# A nanobody against a bacterial signal recognition particle protein

The starting design is a nanobody of 113 residues, set against a largely nonpolar patch on a bacterial protein annotated as RNA signal recognition particle. The target sequence may represent a single domain. Everything said here about structures and binding comes from computational prediction, not from measurement.

Target sequence: MSYVDFFALPLPKGNEERYRQMAEIFKTVMREHGLLRYCEAVADDVPRGEVTDFYRAVAATEEETVVAAYALWPDKETRDLAWQRGMQDPRFGGPDEFASVFDGKRMFWGGFKPIVEYEAEQAK

Starting nanobody: QVQLQESGGGLVQAGGSLRLSCAASGNTLSLYFMGWYRQAPGKEREFVAAINRDGLAGYADSVKGRFTISRDNAKNTVYLQMNSLKPEDTAVYYCASIFKGYWGQGTQVTVSS

Residues are numbered sequentially along each chain, without an antibody numbering scheme.

All three of the nanobody's binding loops reach the target. In CDR1, Y32 and F33 lie against the target's strand residue W109, and F33 also meets W83 and M87 on a target helix. CDR2 follows that helix: L56 rests on D80 and Q84, while the backbones of A57 and Y59 hydrogen-bond to Q84 and Q88, respectively. In CDR3, I98 touches the target's M87, F99 sits among its W83, F98 and M107, and K100 and Y102 lie by its K105. The framework takes part too, with F47 on the target's Q88, Y37 on its P95, and W103 on its P95 and D96.

Each mutant is made from the best design so far and compared with it. Mutations always refer to the binder.

## The nonpolar patch around the target's W83 and M87

With G58->A/F99->I, predicted binding comes out far weaker than for the starting design. In that design, G58 of CDR2 only grazes the target's Q84 and Q88, while F99 of CDR3 nestles against W83, F98 and M107. The mutant cannot be placed on the target with confidence. Isoleucine is hydrophobic but lacks the flat ring that suits aromatic neighbors, and alanine adds a methyl group close to the helix. Either change could be responsible, and neither is kept.

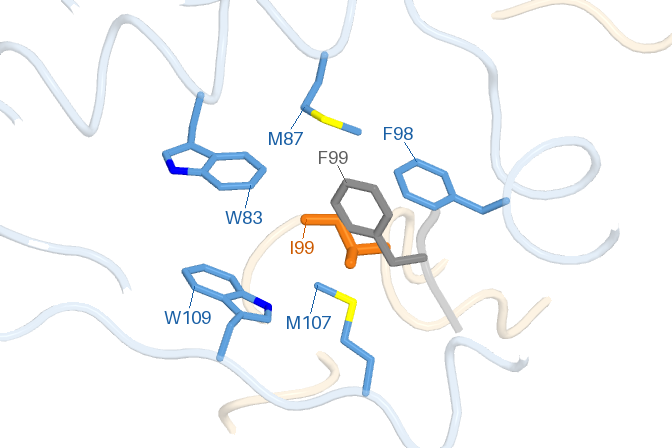
The binder's F99->I is shown with target residues W83, M87, F98, M107 and W109, with the old side chain in gray, the new one in orange and the target's residues in blue. Throughout, dashed lines are the polar contacts of just the one model drawn; the description keeps to bonds found in a majority of the models.

Here F33->I/L56->I/I98->L sharply lowers predicted binding. The original residues all touch the same target helix: F33 at W83 and M87, L56 at D80 and Q84, and I98 at M87. The mutant has no reliable modelled position. Since all the replacements are nonpolar, shape seems to matter beyond hydrophobicity, although the loss cannot be assigned to one mutation. The starting design stays.

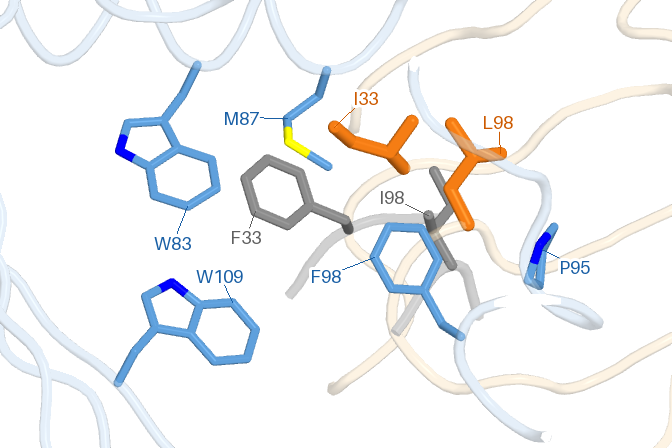
The binder's F33->I and I98->L appear with target residues W83, M87, P95, F98 and W109.

## CDR3 beside the target's backbone

If the binder is given K100->L, it is expected to bind the target worse. The lysine hydrogen-bonds to the backbone of the target's G104 and M107, lies along K105, and bonds to K105 through its own backbone. With leucine, the prediction settles on no trustworthy arrangement. A wholly nonpolar side chain probably suits this stretch of exposed backbone poorly, and the mutation is dropped.

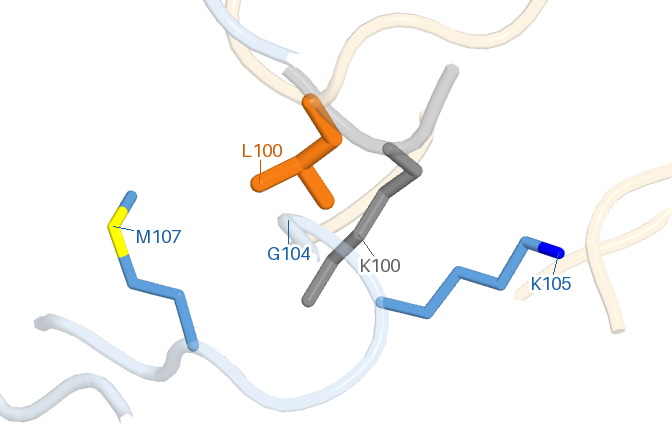
The binder's K100->L is drawn beside target residues G104, K105 and M107.

The binder bearing K100->R is predicted to outperform the best design so far. Arginine keeps the hydrogen bonds to the target's G104 and M107 and the backbone bond to K105, though it no longer rests against K105. Its guanidinium group may offer better geometry to backbone carbonyls, but no new partner appears to account for the gain. R100 is carried forward.

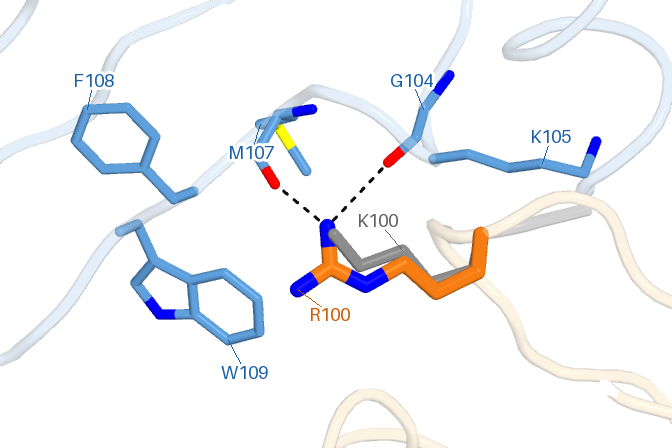
The binder's K100->R is shown with target residues G104, K105, M107, F108 and W109.

## Side chains facing the target's M87

According to the prediction, the A50->V variant binds the target far better than the best design so far. This CDR2 position touches the target's M87 both before and after the mutation. Valine adds two methyl groups, which plausibly fill spare room beside the methionine and bury more nonpolar surface. A large gain can thus arise without a new contact partner. V50 joins R100 in the design.

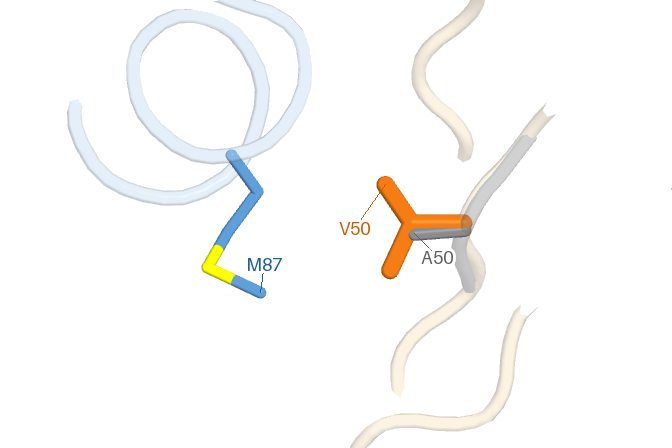
The binder's A50->V is pictured next to the target's M87.

The Y32->N/F33->V/F99->M variant, set against the best design so far, is a far weaker binder in the model. Before the mutations, Y32 covers the target's W109, F33 spans W83, M87 and W109, and F99 now reaches M87 and F92 as well as W83, F98 and M107. Afterward, no dependable complex emerges. Removing these rings together likely strips away much of the surface that matches the target's aromatics, but their individual shares are unknown. The variant is discarded.

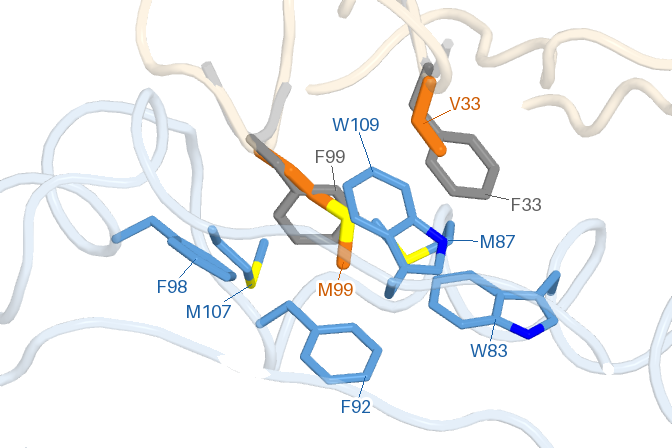
The binder's F99->M and F33->V are shown among target residues W83, M87, F92, F98, M107 and W109.

With F99->D, computed binding comes out far weaker than for the best design so far. The phenylalanine is surrounded by the target's W83, M87, F92, F98 and M107, whereas the aspartate mutant finds no convincing placement. A short, charged side chain would leave this pocket unfilled and be costly to remove from water. This single mutation shows that position 99 matters in its own right, and F99 stays.

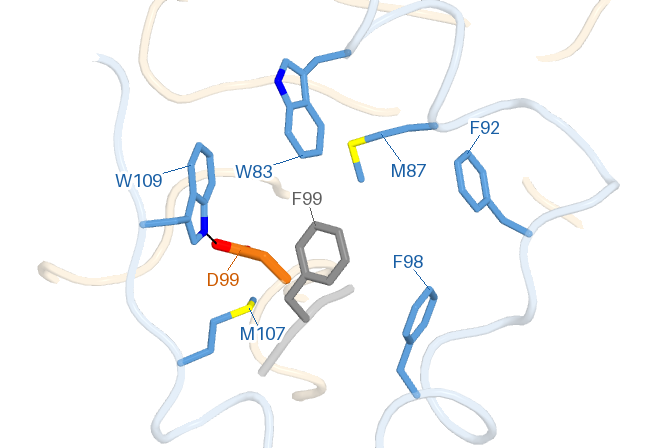
The binder's F99->D is drawn with target residues W83, M87, F92, F98, M107 and W109.

## The flanks of the patch and CDR1

Here L56->M/R100->Q raises predicted binding. M56 keeps leucine's contacts with the target's D80 and Q84 and extends to L81, as a longer, flexible side chain can. Q100 gives up arginine's hydrogen bonds to G104 and M107, retains the backbone bond to K105, and settles against that residue. The binder's F99 also trades contact with M87 for W109. Neither mutation can take the credit alone, but a positive charge at position 100 appears dispensable. Both are carried forward.

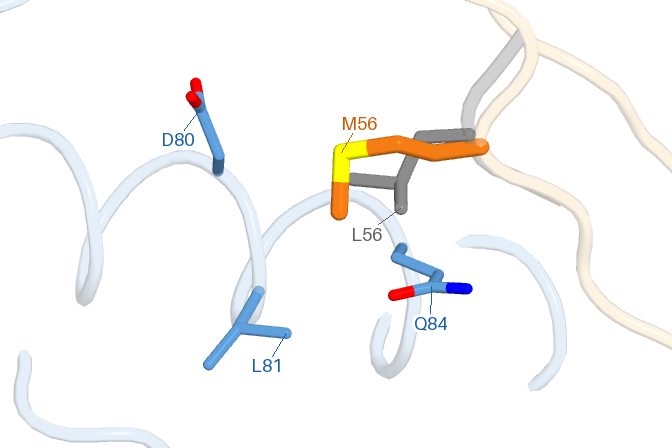
The binder's L56->M is shown alongside target residues D80, L81 and Q84.

If the binder is given F33->H, the prediction is that it will bind the target worse. Histidine retains the target's M87 and W109 but loses W83. Nearby, the binder's Y32 and F99 both lose W109, while its I98 gains the target's F98 and its F99 gains F92. The smaller, more polar ring may cover the patch less fully in this setting, so the design keeps F33 at this step.

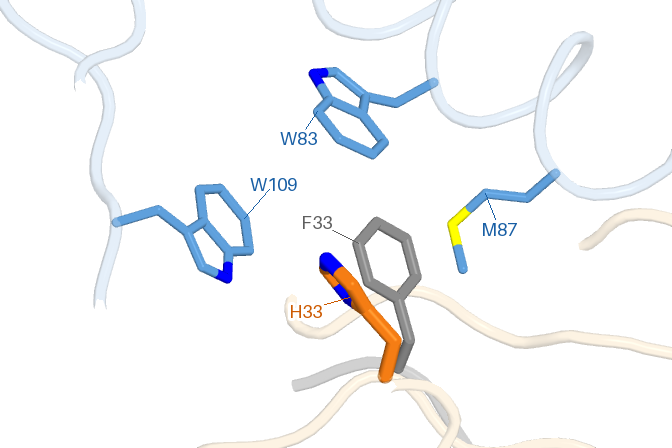
The binder's F33->H appears with target residues W83, M87 and W109.

The binder bearing L29->D is computed to perform about like the best design so far. Neither leucine nor aspartate at this CDR1 position makes lasting contact with the target, which probably explains why so large a chemical change matters so little. The best design is unchanged.

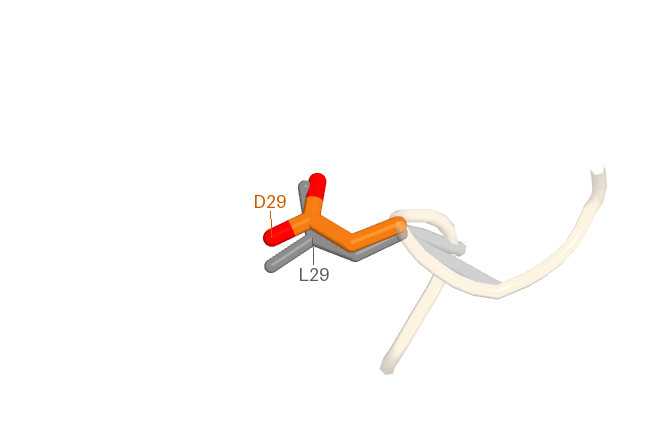
The binder's L29->D is shown, with no target residue close enough to be drawn.

## CDR3 beside the target's P95

According to the prediction, the G101->L variant binds the target far worse than the best design so far. Glycine only brushes the target's P95. Leucine presses against P95 and A99, but the binder's framework residue W103 loses both its hydrogen bond and its close contact with the target's D96. The added bulk may push W103 away, or the loop may need glycine's backbone freedom. New contacts can cost more than they bring, and G101 is retained.

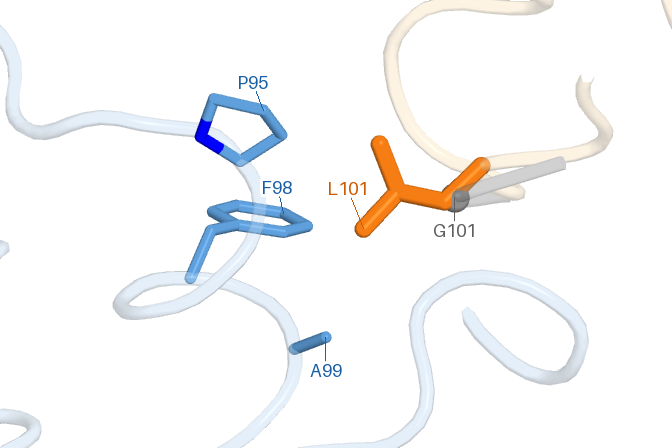
The binder's G101->L is drawn near target residues P95, F98 and A99.

## Along the target helix, from D80 to Q88

The M56->S variant, set against the best design so far, is predicted to be a much weaker binder. Methionine lies across the target's D80, L81 and Q84, while serine reaches only Q84. Although this surface includes polar residues, it seems to reward a side chain long enough to cover their carbon atoms and reach L81. M56 stays.

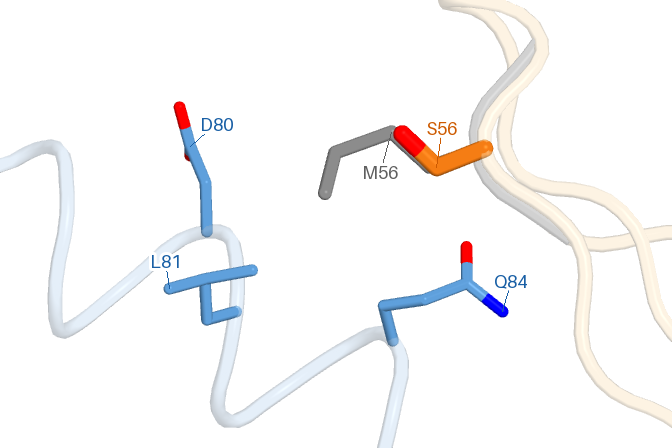
The binder's M56->S is pictured with target residues D80, L81 and Q84.

With F33->I, modelled binding comes out far weaker than for the best design so far. Isoleucine holds on to the target's M87 but loses W83 and W109. The damage spreads to CDR3, where I98 loses M87 and F99 loses W83. A flat ring at position 33 apparently both bridges the tryptophans and supports its neighbors. The mutation is rejected, and it may also have contributed to the earlier loss with F33->I/L56->I/I98->L.

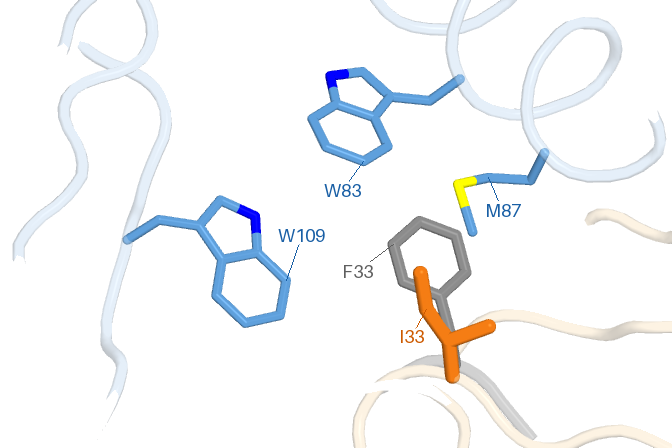
The binder's F33->I is shown against target residues W83, M87 and W109.

Here M56->Y lowers the expected strength of binding. Like serine, tyrosine touches Q84 but not the target's D80 or L81, and the binder's I98 also slips off M87. Size alone is therefore not enough: a rigid ring probably cannot follow the helix surface as methionine does. M56 is kept.

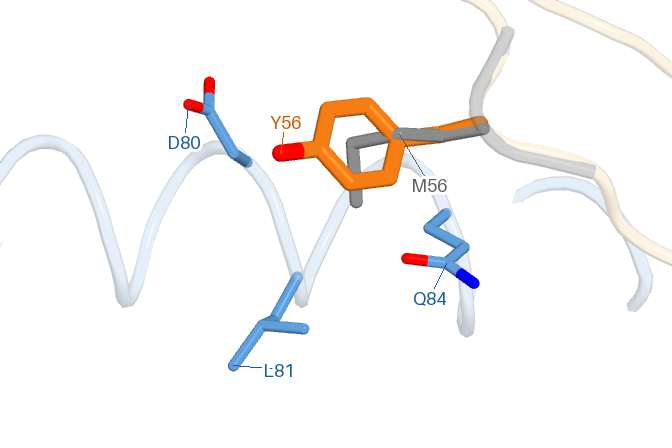
The binder's M56->Y appears beside target residues D80, L81 and Q84.

## CDR1 and CDR2 around the target's W109 and Q88

If the binder is given L29->D/F33->H/D54->H, it is predicted to bind the target better. Positions 29 and 54, the latter in CDR2, have no persistent target contact before or after. This time H33 keeps all of phenylalanine's partners: W83, M87 and W109. The binder's I98 gains the target's F98, and its F99 gains M87 and F92 while losing W109.

On its own, F33->H lowers predicted binding and L29->D is neutral, while D54->H is never tested alone. The outlying mutations may alter how the loops present H33, but the contacts do not establish why the combination works. All three mutations are carried forward.

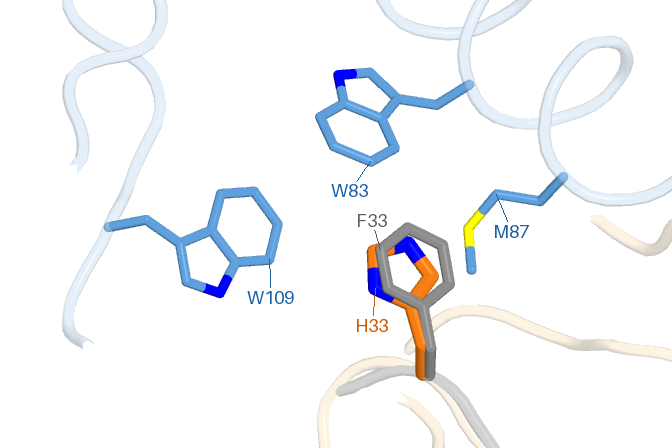
The binder's F33->H is drawn with target residues W83, M87 and W109.

The binder bearing Y59->L is expected to perform much like the best design so far. Both residues hydrogen-bond to the target's Q88 through their backbone, an interaction that plausibly depends little on the side chain. The design retains Y59.

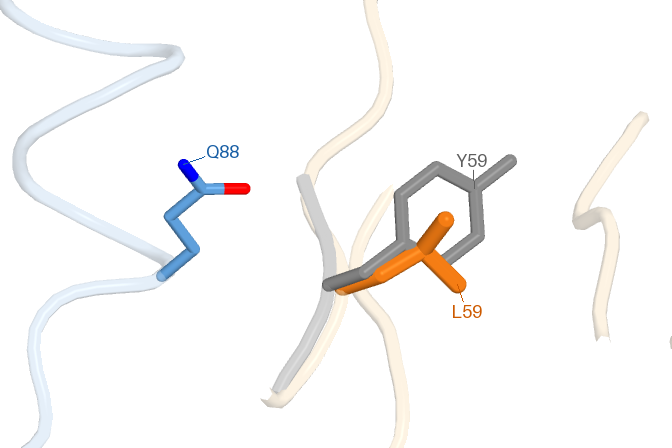
The binder's Y59->L is shown next to the target's Q88.

According to the prediction, the Y32->D/Y59->F/Y102->W variant binds the target worse than the best design so far. Each position keeps its partner: D32 touches the target's W109, F59 makes the backbone bond to Q88, and W102 lies against K105. However, the binder's H33 loses W83 and its F99 loses F92. Aspartate may be a poorer cover for a tryptophan than tyrosine is, but no mutation is isolated here, and none is kept.

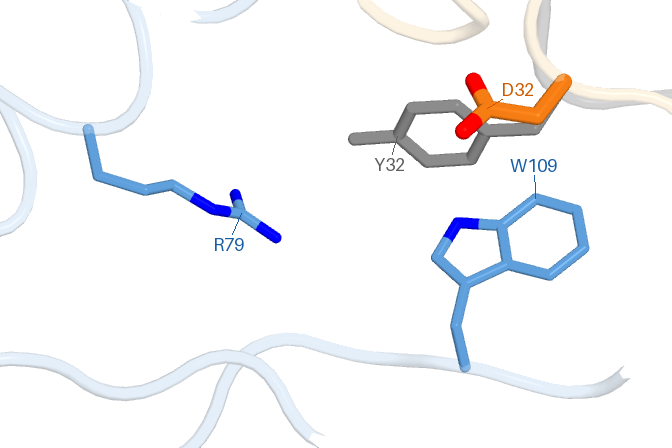
The binder's Y32->D appears with target residues R79 and W109.

## The interface as a whole

The best design overall carries L29->D/F33->H/A50->V/D54->H/L56->M/K100->Q relative to the start. It is predicted to bind far better than the starting nanobody, and its interface is modelled with confidence.

Final nanobody: QVQLQESGGGLVQAGGSLRLSCAASGNTDSLYHMGWYRQAPGKEREFVAVINRHGMAGYADSVKGRFTISRDNAKNTVYLQMNSLKPEDTAVYYCASIFQGYWGQGTQVTVSS

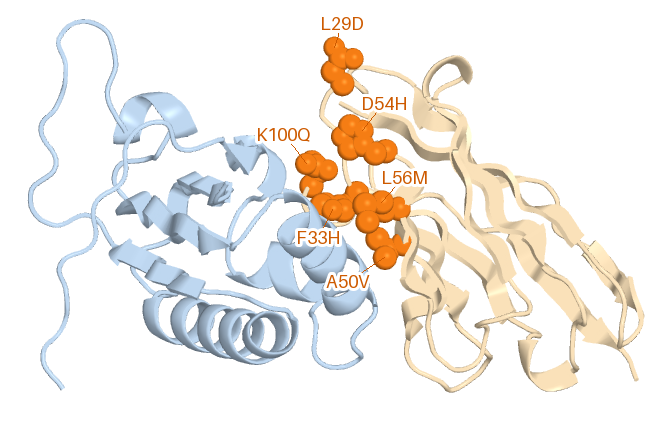
The whole final complex is shown with the target in pale blue, the binder in pale orange and the side chains that differ from the start as orange spheres.

The predictions favor a binder that closely covers the target's W83, M87, F92, F98, M107 and W109. They favor phenylalanine at binder position 99 and a flat ring at 33, where histidine is preferred only in the company of D29 and H54. Valine at 50 suits the target's M87, and a long, flexible methionine at 56 suits the helix around L81. Position 100 does best with a long polar side chain, which need not be charged. Glycine at 101 preserves the contact between the binder's W103 and the target's D96. Positions 29 and 59 tolerate the single replacements tried.

The same predictions argue against burying a charge at 99, putting a branched aliphatic residue at 33, placing serine or tyrosine at 56, and using leucine at either 100 or 101.